# Substitutions in a nanobody against a Pseudomonas helix-turn-helix transcriptional regulator

The target was a helix-turn-helix transcriptional regulator from Pseudomonas.

Target sequence: MPAPHACRAPPPLGRGPVARVQALLADRLQDAPDLEEMAALVGVSRFHLLRAFQKETGLSPRQWAMQLRTCRARGLLRAGVPATDVAHALGFADQSHLNRHFRAAYGITPR

Starting nanobody (VHH), numbered sequentially: QVQLVESGGGLVQPGGSLRLSCAASGFTLGEYLTYWVRQAPGKGPEWLSHMTARRGRTKYTDSVKGRFTISRDNAKNTLYLQMNSLKPDDTAVYYCVAFDFGTYGKPYWGQGTQVTVSS

Computed backbone of the complex, before any changes:
Amino acid sequence: MPAPHACRAPPPLGRGPVARVQALLADRLQDAPDLEEMAALVGVSRFHLLRAFQKETGLSPRQWAMQLRTCRARGLLRAGVPATDVAHALGFADQSHLNRHFRAAYGITPR
Amino acid sequence: QVQLVESGGGLVQPGGSLRLSCAASGFTLGEYLTYWVRQAPGKGPEWLSHMTARRGRTKYTDSVKGRFTISRDNAKNTLYLQMNSLKPDDTAVYYCVAFDFGTYGKPYWGQGTQVTVSS
Repeated sequence: MPAPHACRAPPPLGRGPVARVQALLADRLQDAPDLEEMAALVGVSRFHLLRAFQKETGLSPRQWAMQLRTCRARGLLRAGVPATDVAHALGFADQSHLNRHFRAAYGITPR
Repeated sequence: QVQLVESGGGLVQPGGSLRLSCAASGFTLGEYLTYWVRQAPGKGPEWLSHMTARRGRTKYTDSVKGRFTISRDNAKNTLYLQMNSLKPDDTAVYYCVAFDFGTYGKPYWGQGTQVTVSS
């Protein structure tokens, strides 16, 4: 059963700043840029990026990145990757940070 | 068609070195999270080392840290595991694994290469 925000292929090459930020976030999940850096990289104000991103996705860029990170974590955990390695690979601070967000997303801890 | 092919295994004396290769075809290896995993007879899989997509950050399990080095050559589309100071306990089949997040983190596995450390 697919998750609501599936861990699909990188966002399609977009014509606007939201698609470009989604590609940046998907590429840099372990070390994601902050809002100021993302806005600068795509050439818009922080306010414009946040507004456009919220309008198109229903989420802030940070919320969107965390959902993608958590969804990718599910796939790695299902494959048997140790949870501490999953946290490292995807840029969670530690296993506890992963567990908190995974539980918020899926209702269970990854163990 | 996606394929991972390991090579470089063999028989080596304790204290010796080997370099394993994992040649990828059908996809760009540097876009994927990749892992080396080994399985010794009668034991479960041991996830040894990974390299993150693009930036190539690495992590190692304690049993191989300092002795094994994961690396990637993007031009040759190949992942490597340099194994130094080999011990009999390192005897196993070694696999490379690549995680395809376009299919929810579906793992692609190689066929494995045997490493035997013995006098």

All structures and binding effects were predicted by computation, and none was measured experimentally.

## 1. R57Y/F101L/G105V

R57Y/F101L/G105V was predicted to weaken binding greatly, so the starting design remained the baseline. The nanobody shifted, bringing CDR2 Tyr57 against target Leu24 and Arg28 and CDR3 Leu101 against target Leu90, while CDR3 Val105 made only marginal contact. Binder Leu33 and Tyr35 lost contact with target Leu76 and Val81, respectively. Losing this hydrophobic packing may have been costly, but no single substitution could be blamed.

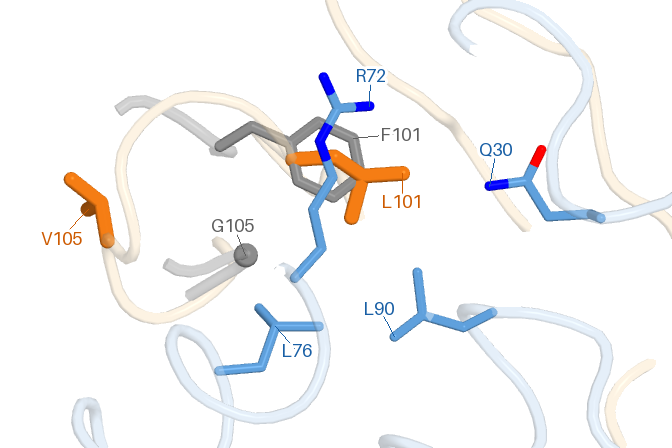
F101L and G105V near target Gln30, Arg72, Leu76 and Leu90, with the old binder overlaid on the new pose (old side chains gray, new orange, target blue). Throughout, dashed lines are the polar contacts of just the one model drawn; the text follows the consensus of the predictions, so the two can differ.

## 2. F101A

F101A left predicted affinity about the same and was not retained. Removing this CDR3 ring ended its packing against target Arg72 and Leu76. The backbones of binder Ala101 and Gly102 instead hydrogen-bonded to that arginine, and binder Thr103 reached target Cys71, which may have compensated.

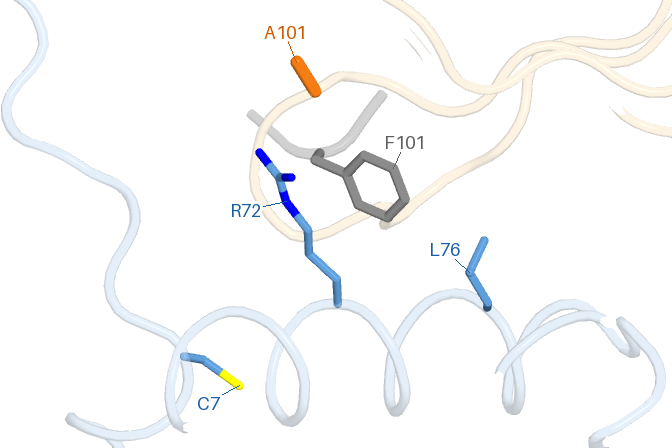
F101A beside target Cys7, Arg72 and Leu76.

## 3. P107S

Predicted affinity decreased sharply with P107S, which was discarded. Pro107 in CDR3 had only grazed target Ala79, and the variant could not be placed reliably. So slight a contact did not explain the loss; a polar, more flexible serine may have supported the loop poorly.

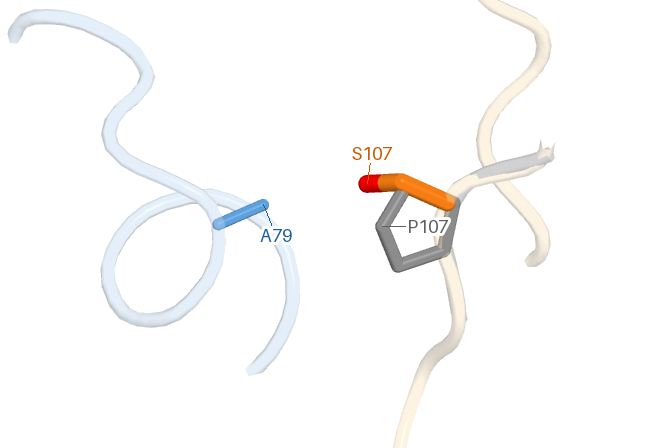
P107S near target Ala79, with the variant overlaid on the baseline pose.

## 4. R55K

R55K had little effect on predicted affinity, and the baseline stood. Lysine kept the positive charge of this CDR2 position and its salt bridge to target Asp31. The close approach to the like-charged target Arg28 disappeared without evident benefit.

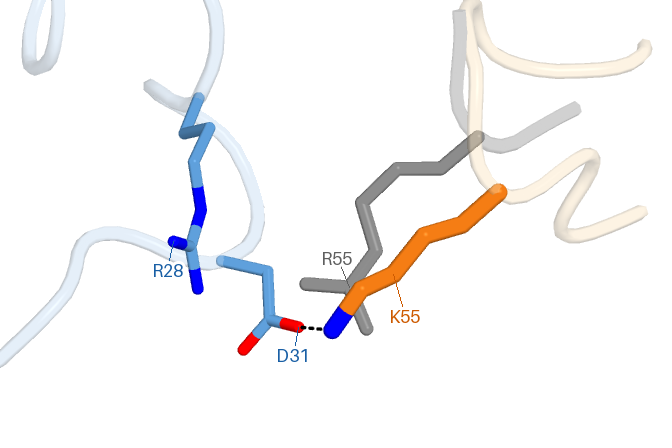
R55K with target Arg28 and Asp31.

## 5. T52H

T52H was predicted to weaken binding severely and was dropped. Thr52 in CDR2 had lightly touched target Gln30 and Ala89, whereas the histidine design had no dependable binding mode. The broad, rigid imidazole ring may not have fitted the available space.

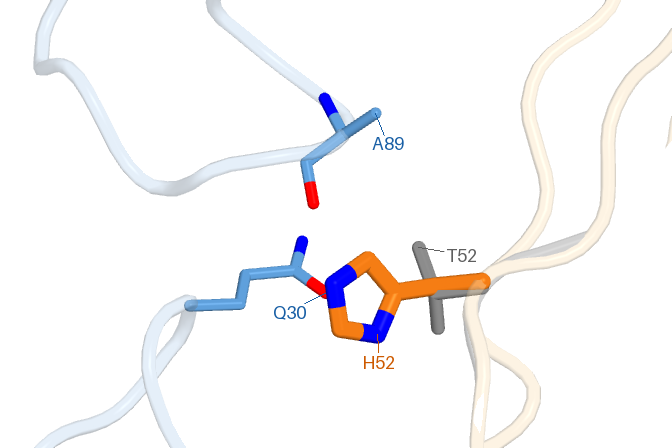
T52H overlaid on the baseline pose, near target Gln30 and Ala89.

## 6. H50R/F101S/P107Y

A large decrease in predicted affinity ruled out H50R/F101S/P107Y. His50 in CDR2 had rested against target Asp85, His88 and Ala89, hydrogen-bonding to His88. In CDR3, Phe101 had covered target Arg72 and Leu76, and Pro107 had bordered target Ala79. The variant gave no reliable complex, and the three effects could not be separated.

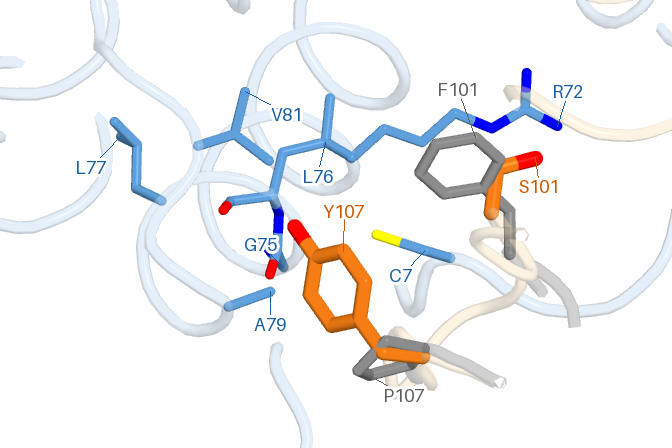
F101S and P107Y overlaid on the baseline pose, near target Arg72, Leu76, Ala79 and Val81.

## 7. R57Y/G102D/Y104G

R57Y/G102D/Y104G was predicted to strengthen binding and became the baseline. In CDR2, Arg57 had scarcely reached target Gln30 and Asp31, but Tyr57 lay against both and hydrogen-bonded to the aspartate. In CDR3, Asp102 only brushed target Arg8, and removing Tyr104 gave up contact with target Cys7 and a hydrogen bond to target Arg8. The closer CDR2 fit may have helped, although no substitution was isolated.

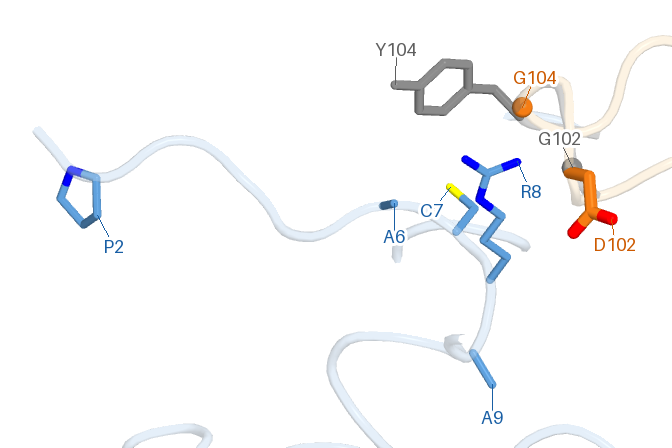
Y104G and G102D near target Ala6, Cys7, Arg8 and Ala9.

## 8. Y35F

Predicted affinity increased with Y35F, which joined the baseline. The CDR1 ring stayed against target Val81 and Asp85 but lost its hydrogen bond to the aspartate, which bonded to binder His50 instead. With histidine satisfying the carboxylate, a wholly nonpolar ring may have better suited the neighboring valine.

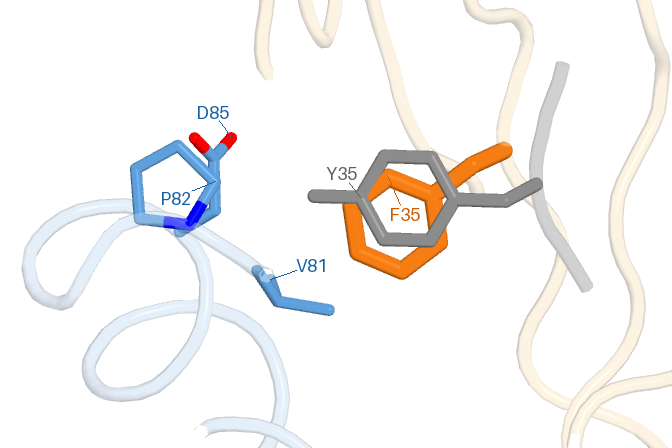
Y35F against target Val81, Pro82 and Asp85.

## 9. L33F

L33F was predicted to weaken binding markedly, so leucine was kept. Both side chains at this CDR1 position contacted target Leu76 and Ala89, but binder Thr52 lost its contact with target Gln30. That small change hardly explained the outcome; the larger ring may have crowded a closely fitted site.

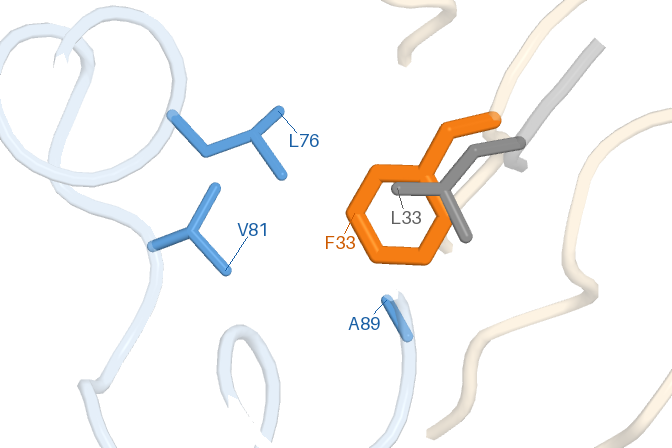
L33F among target Leu76, Val81 and Ala89.

## 10. P107V

With P107V, predicted affinity was essentially unchanged, and proline stayed. Valine likewise skimmed target Ala79 from CDR3, although binder Phe101 lost a contact with target Leu90. The contrast with serine suggested that this position needed a nonpolar or conformationally restricted residue.

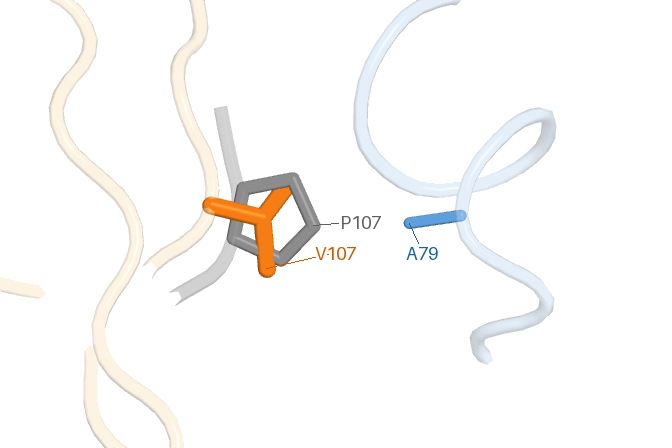
P107V beside target Ala79.

## 11. R55M

R55M made no appreciable difference to predicted affinity and was not adopted. The neutral CDR2 methionine made only glancing contact with target Asp27. It removed both the salt bridge to target Asp31 and the likely repulsion from target Arg28, effects that may have offset each other.

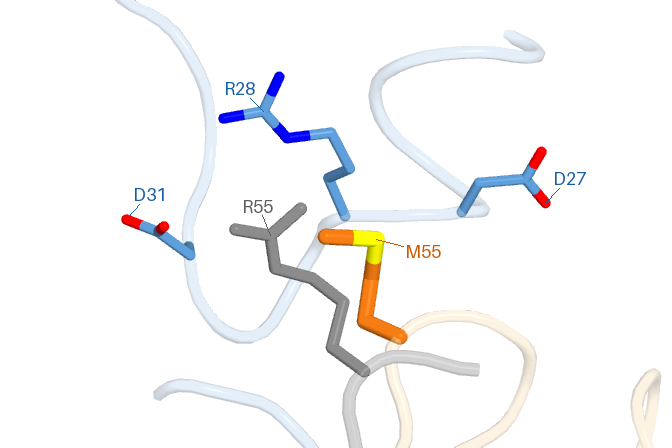
R55M near target Asp27, Arg28 and Asp31.

## 12. Y57P

Predicted affinity held steady with Y57P, and tyrosine was retained. Proline kept the CDR2 contact with target Gln30 but lost the packing and hydrogen bond with target Asp31. Those interactions therefore seemed dispensable, and were unlikely to explain the gain in design 7 alone.

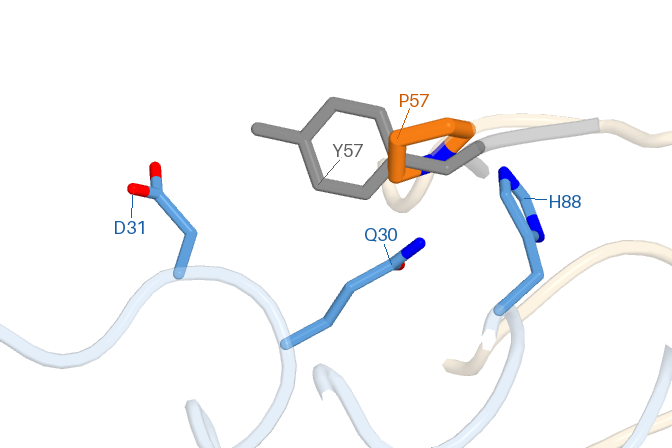
Y57P with target Gln30, Asp31 and His88.

## 13. G30S/F35Y/F101L

G30S/F35Y/F101L was predicted to weaken binding and was set aside. CDR1 position 30 had no stable target contact before or after. In CDR3, Leu101 preserved packing against target Arg72, Leu76 and Leu90, and Asp102 gained a salt bridge to that arginine. Binder Tyr35 took back the hydrogen bond to target Asp85 from binder His50. This reversal of design 8 was a plausible cause, though the other substitutions may have contributed.

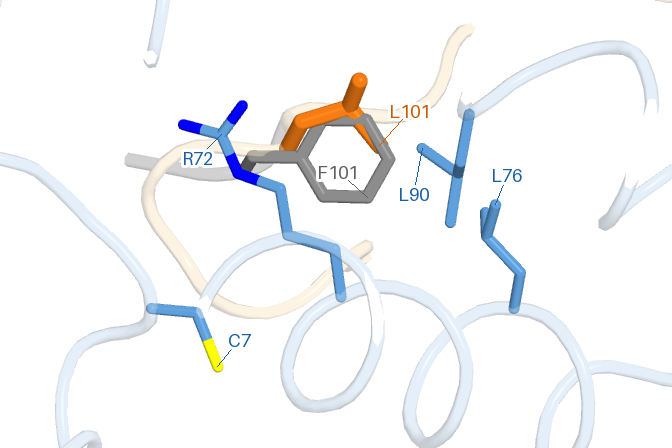
F101L among target Cys7, Arg72, Leu76 and Leu90.

## 14. T52A

T52A decreased predicted affinity and was not kept. The shorter CDR2 side chain almost lost contact with target Gln30, and binder Phe101 separated from target Leu90. Together with the histidine result, this suggested a space best filled by a medium-sized residue.

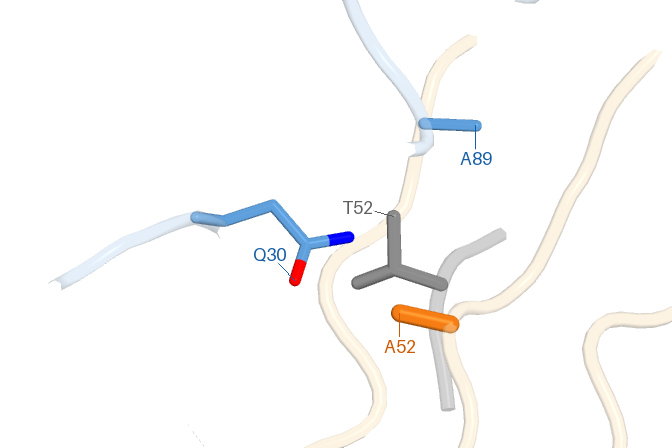
T52A near target Gln30 and Ala89.

## 15. G105V

G105V was predicted to strengthen binding and entered the baseline. Gly105 in CDR3 had made no lasting contact, whereas valine settled against Gly75 and Leu76 on a target helix, probably burying more nonpolar surface. The same substitution had appeared in design 1, where the accompanying changes and shifted pose may have masked its value.

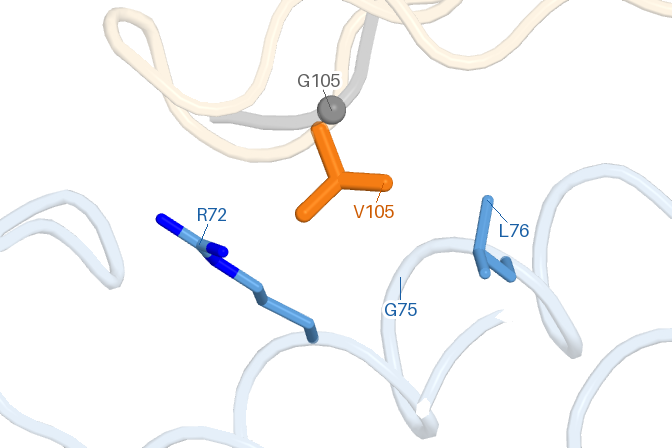
G105V beside target Arg72, Gly75 and Leu76.

## 16. G104Q

G104Q produced no clear change in predicted affinity, so glycine remained. This CDR3 residue had lain just within reach of target Ala6. Glutamine found no steady partner on the target, consistent with a position contributing little to the interface.

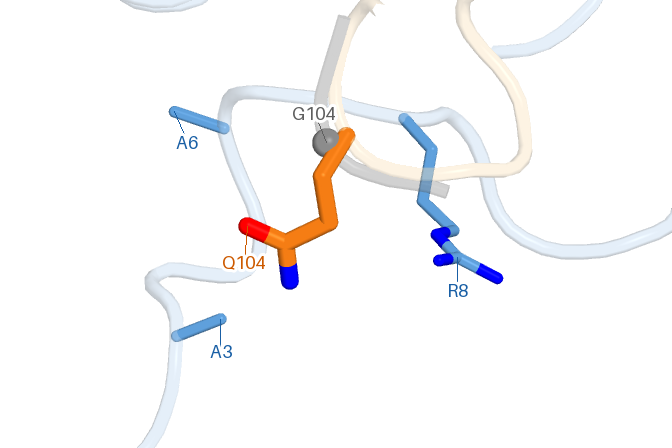
G104Q with target Ala3, Ala6 and Arg8.

## 17. D102T

Predicted affinity was similar after D102T, which was not carried forward. Asp102 in CDR3 had leaned against Arg8 in the target's N-terminal loop, while threonine touched it only lightly. Neither that contact nor the negative charge appeared important.

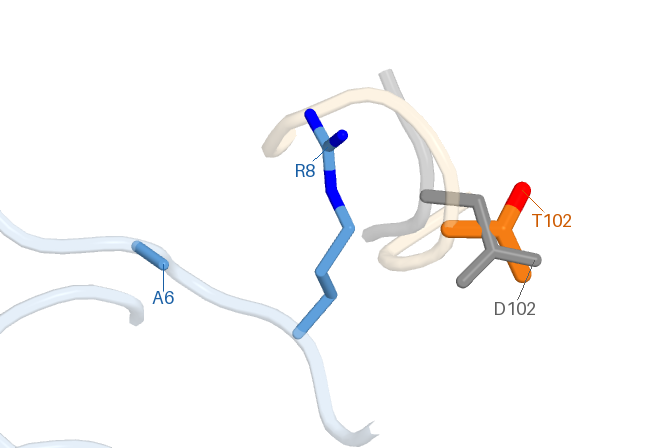
D102T near target Ala6 and Arg8.

## 18. T52I

T52I was predicted to leave binding about the same, and the baseline was unchanged. Isoleucine kept the CDR2 contact with target Ala89 and added one with target Gln30. Both threonine and isoleucine branch at the beta carbon, suggesting that shape mattered more here than a hydroxyl group.

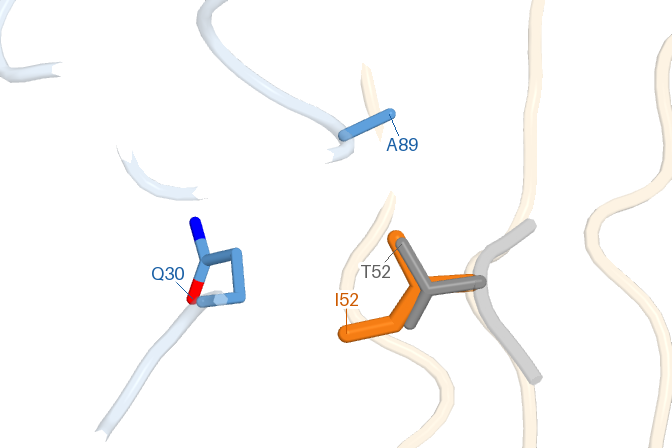
T52I against target Gln30 and Ala89.

## Final design and target preferences

Design 15, carrying Y35F/R57Y/G102D/Y104G/G105V, was the best overall. Its predicted affinity was far above that of the starting nanobody, and its interface was modelled with confidence.

Final sequence: QVQLVESGGGLVQPGGSLRLSCAASGFTLGEYLTFWVRQAPGKGPEWLSHMTARRGYTKYTDSVKGRFTISRDNAKNTLYLQMNSLKPDDTAVYYCVAFDFDTGVKPYWGQGTQVTVSS

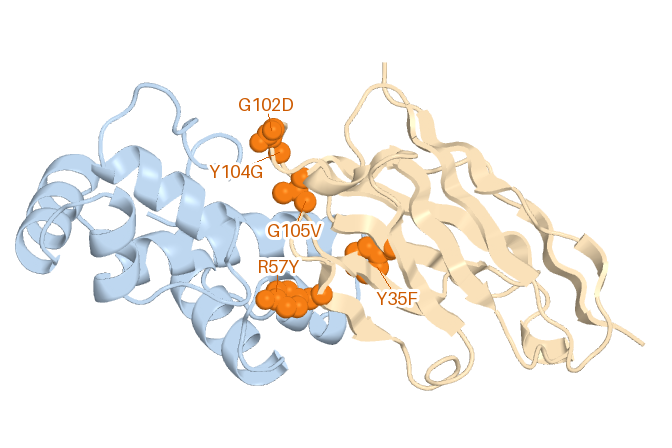
The final complex, with the target pale blue, the binder pale orange and side chains that differ from the start as orange spheres.

The predictions favored nonpolar coverage of the target surface formed by Gly75, Leu76, Ala79, Val81 and Ala89. Binder Leu33, Phe35, Phe99 and Val105 supplied it, together with framework Trp47, which also hydrogen-bonded to the backbone of target Gly80. The clearest individual gains came from a ring without a hydroxyl at binder position 35 and a small branched hydrophobe at 105.

Beside this patch, the favored design paired target Asp85 with binder His50 and Lys59, and target Asp27 with binder Arg54, although none of these pairs was tested alone. Binder position 52 did best with threonine or isoleucine, and 107 with proline or valine. Positions 55, 57, 101, 102 and 104 each tolerated the single substitutions tried.

The predictions argued against phenylalanine at binder position 33, histidine or alanine at 52, and serine at 107. Overall, they favored closely fitting side chains more consistently than additional hydrogen bonds or salt bridges.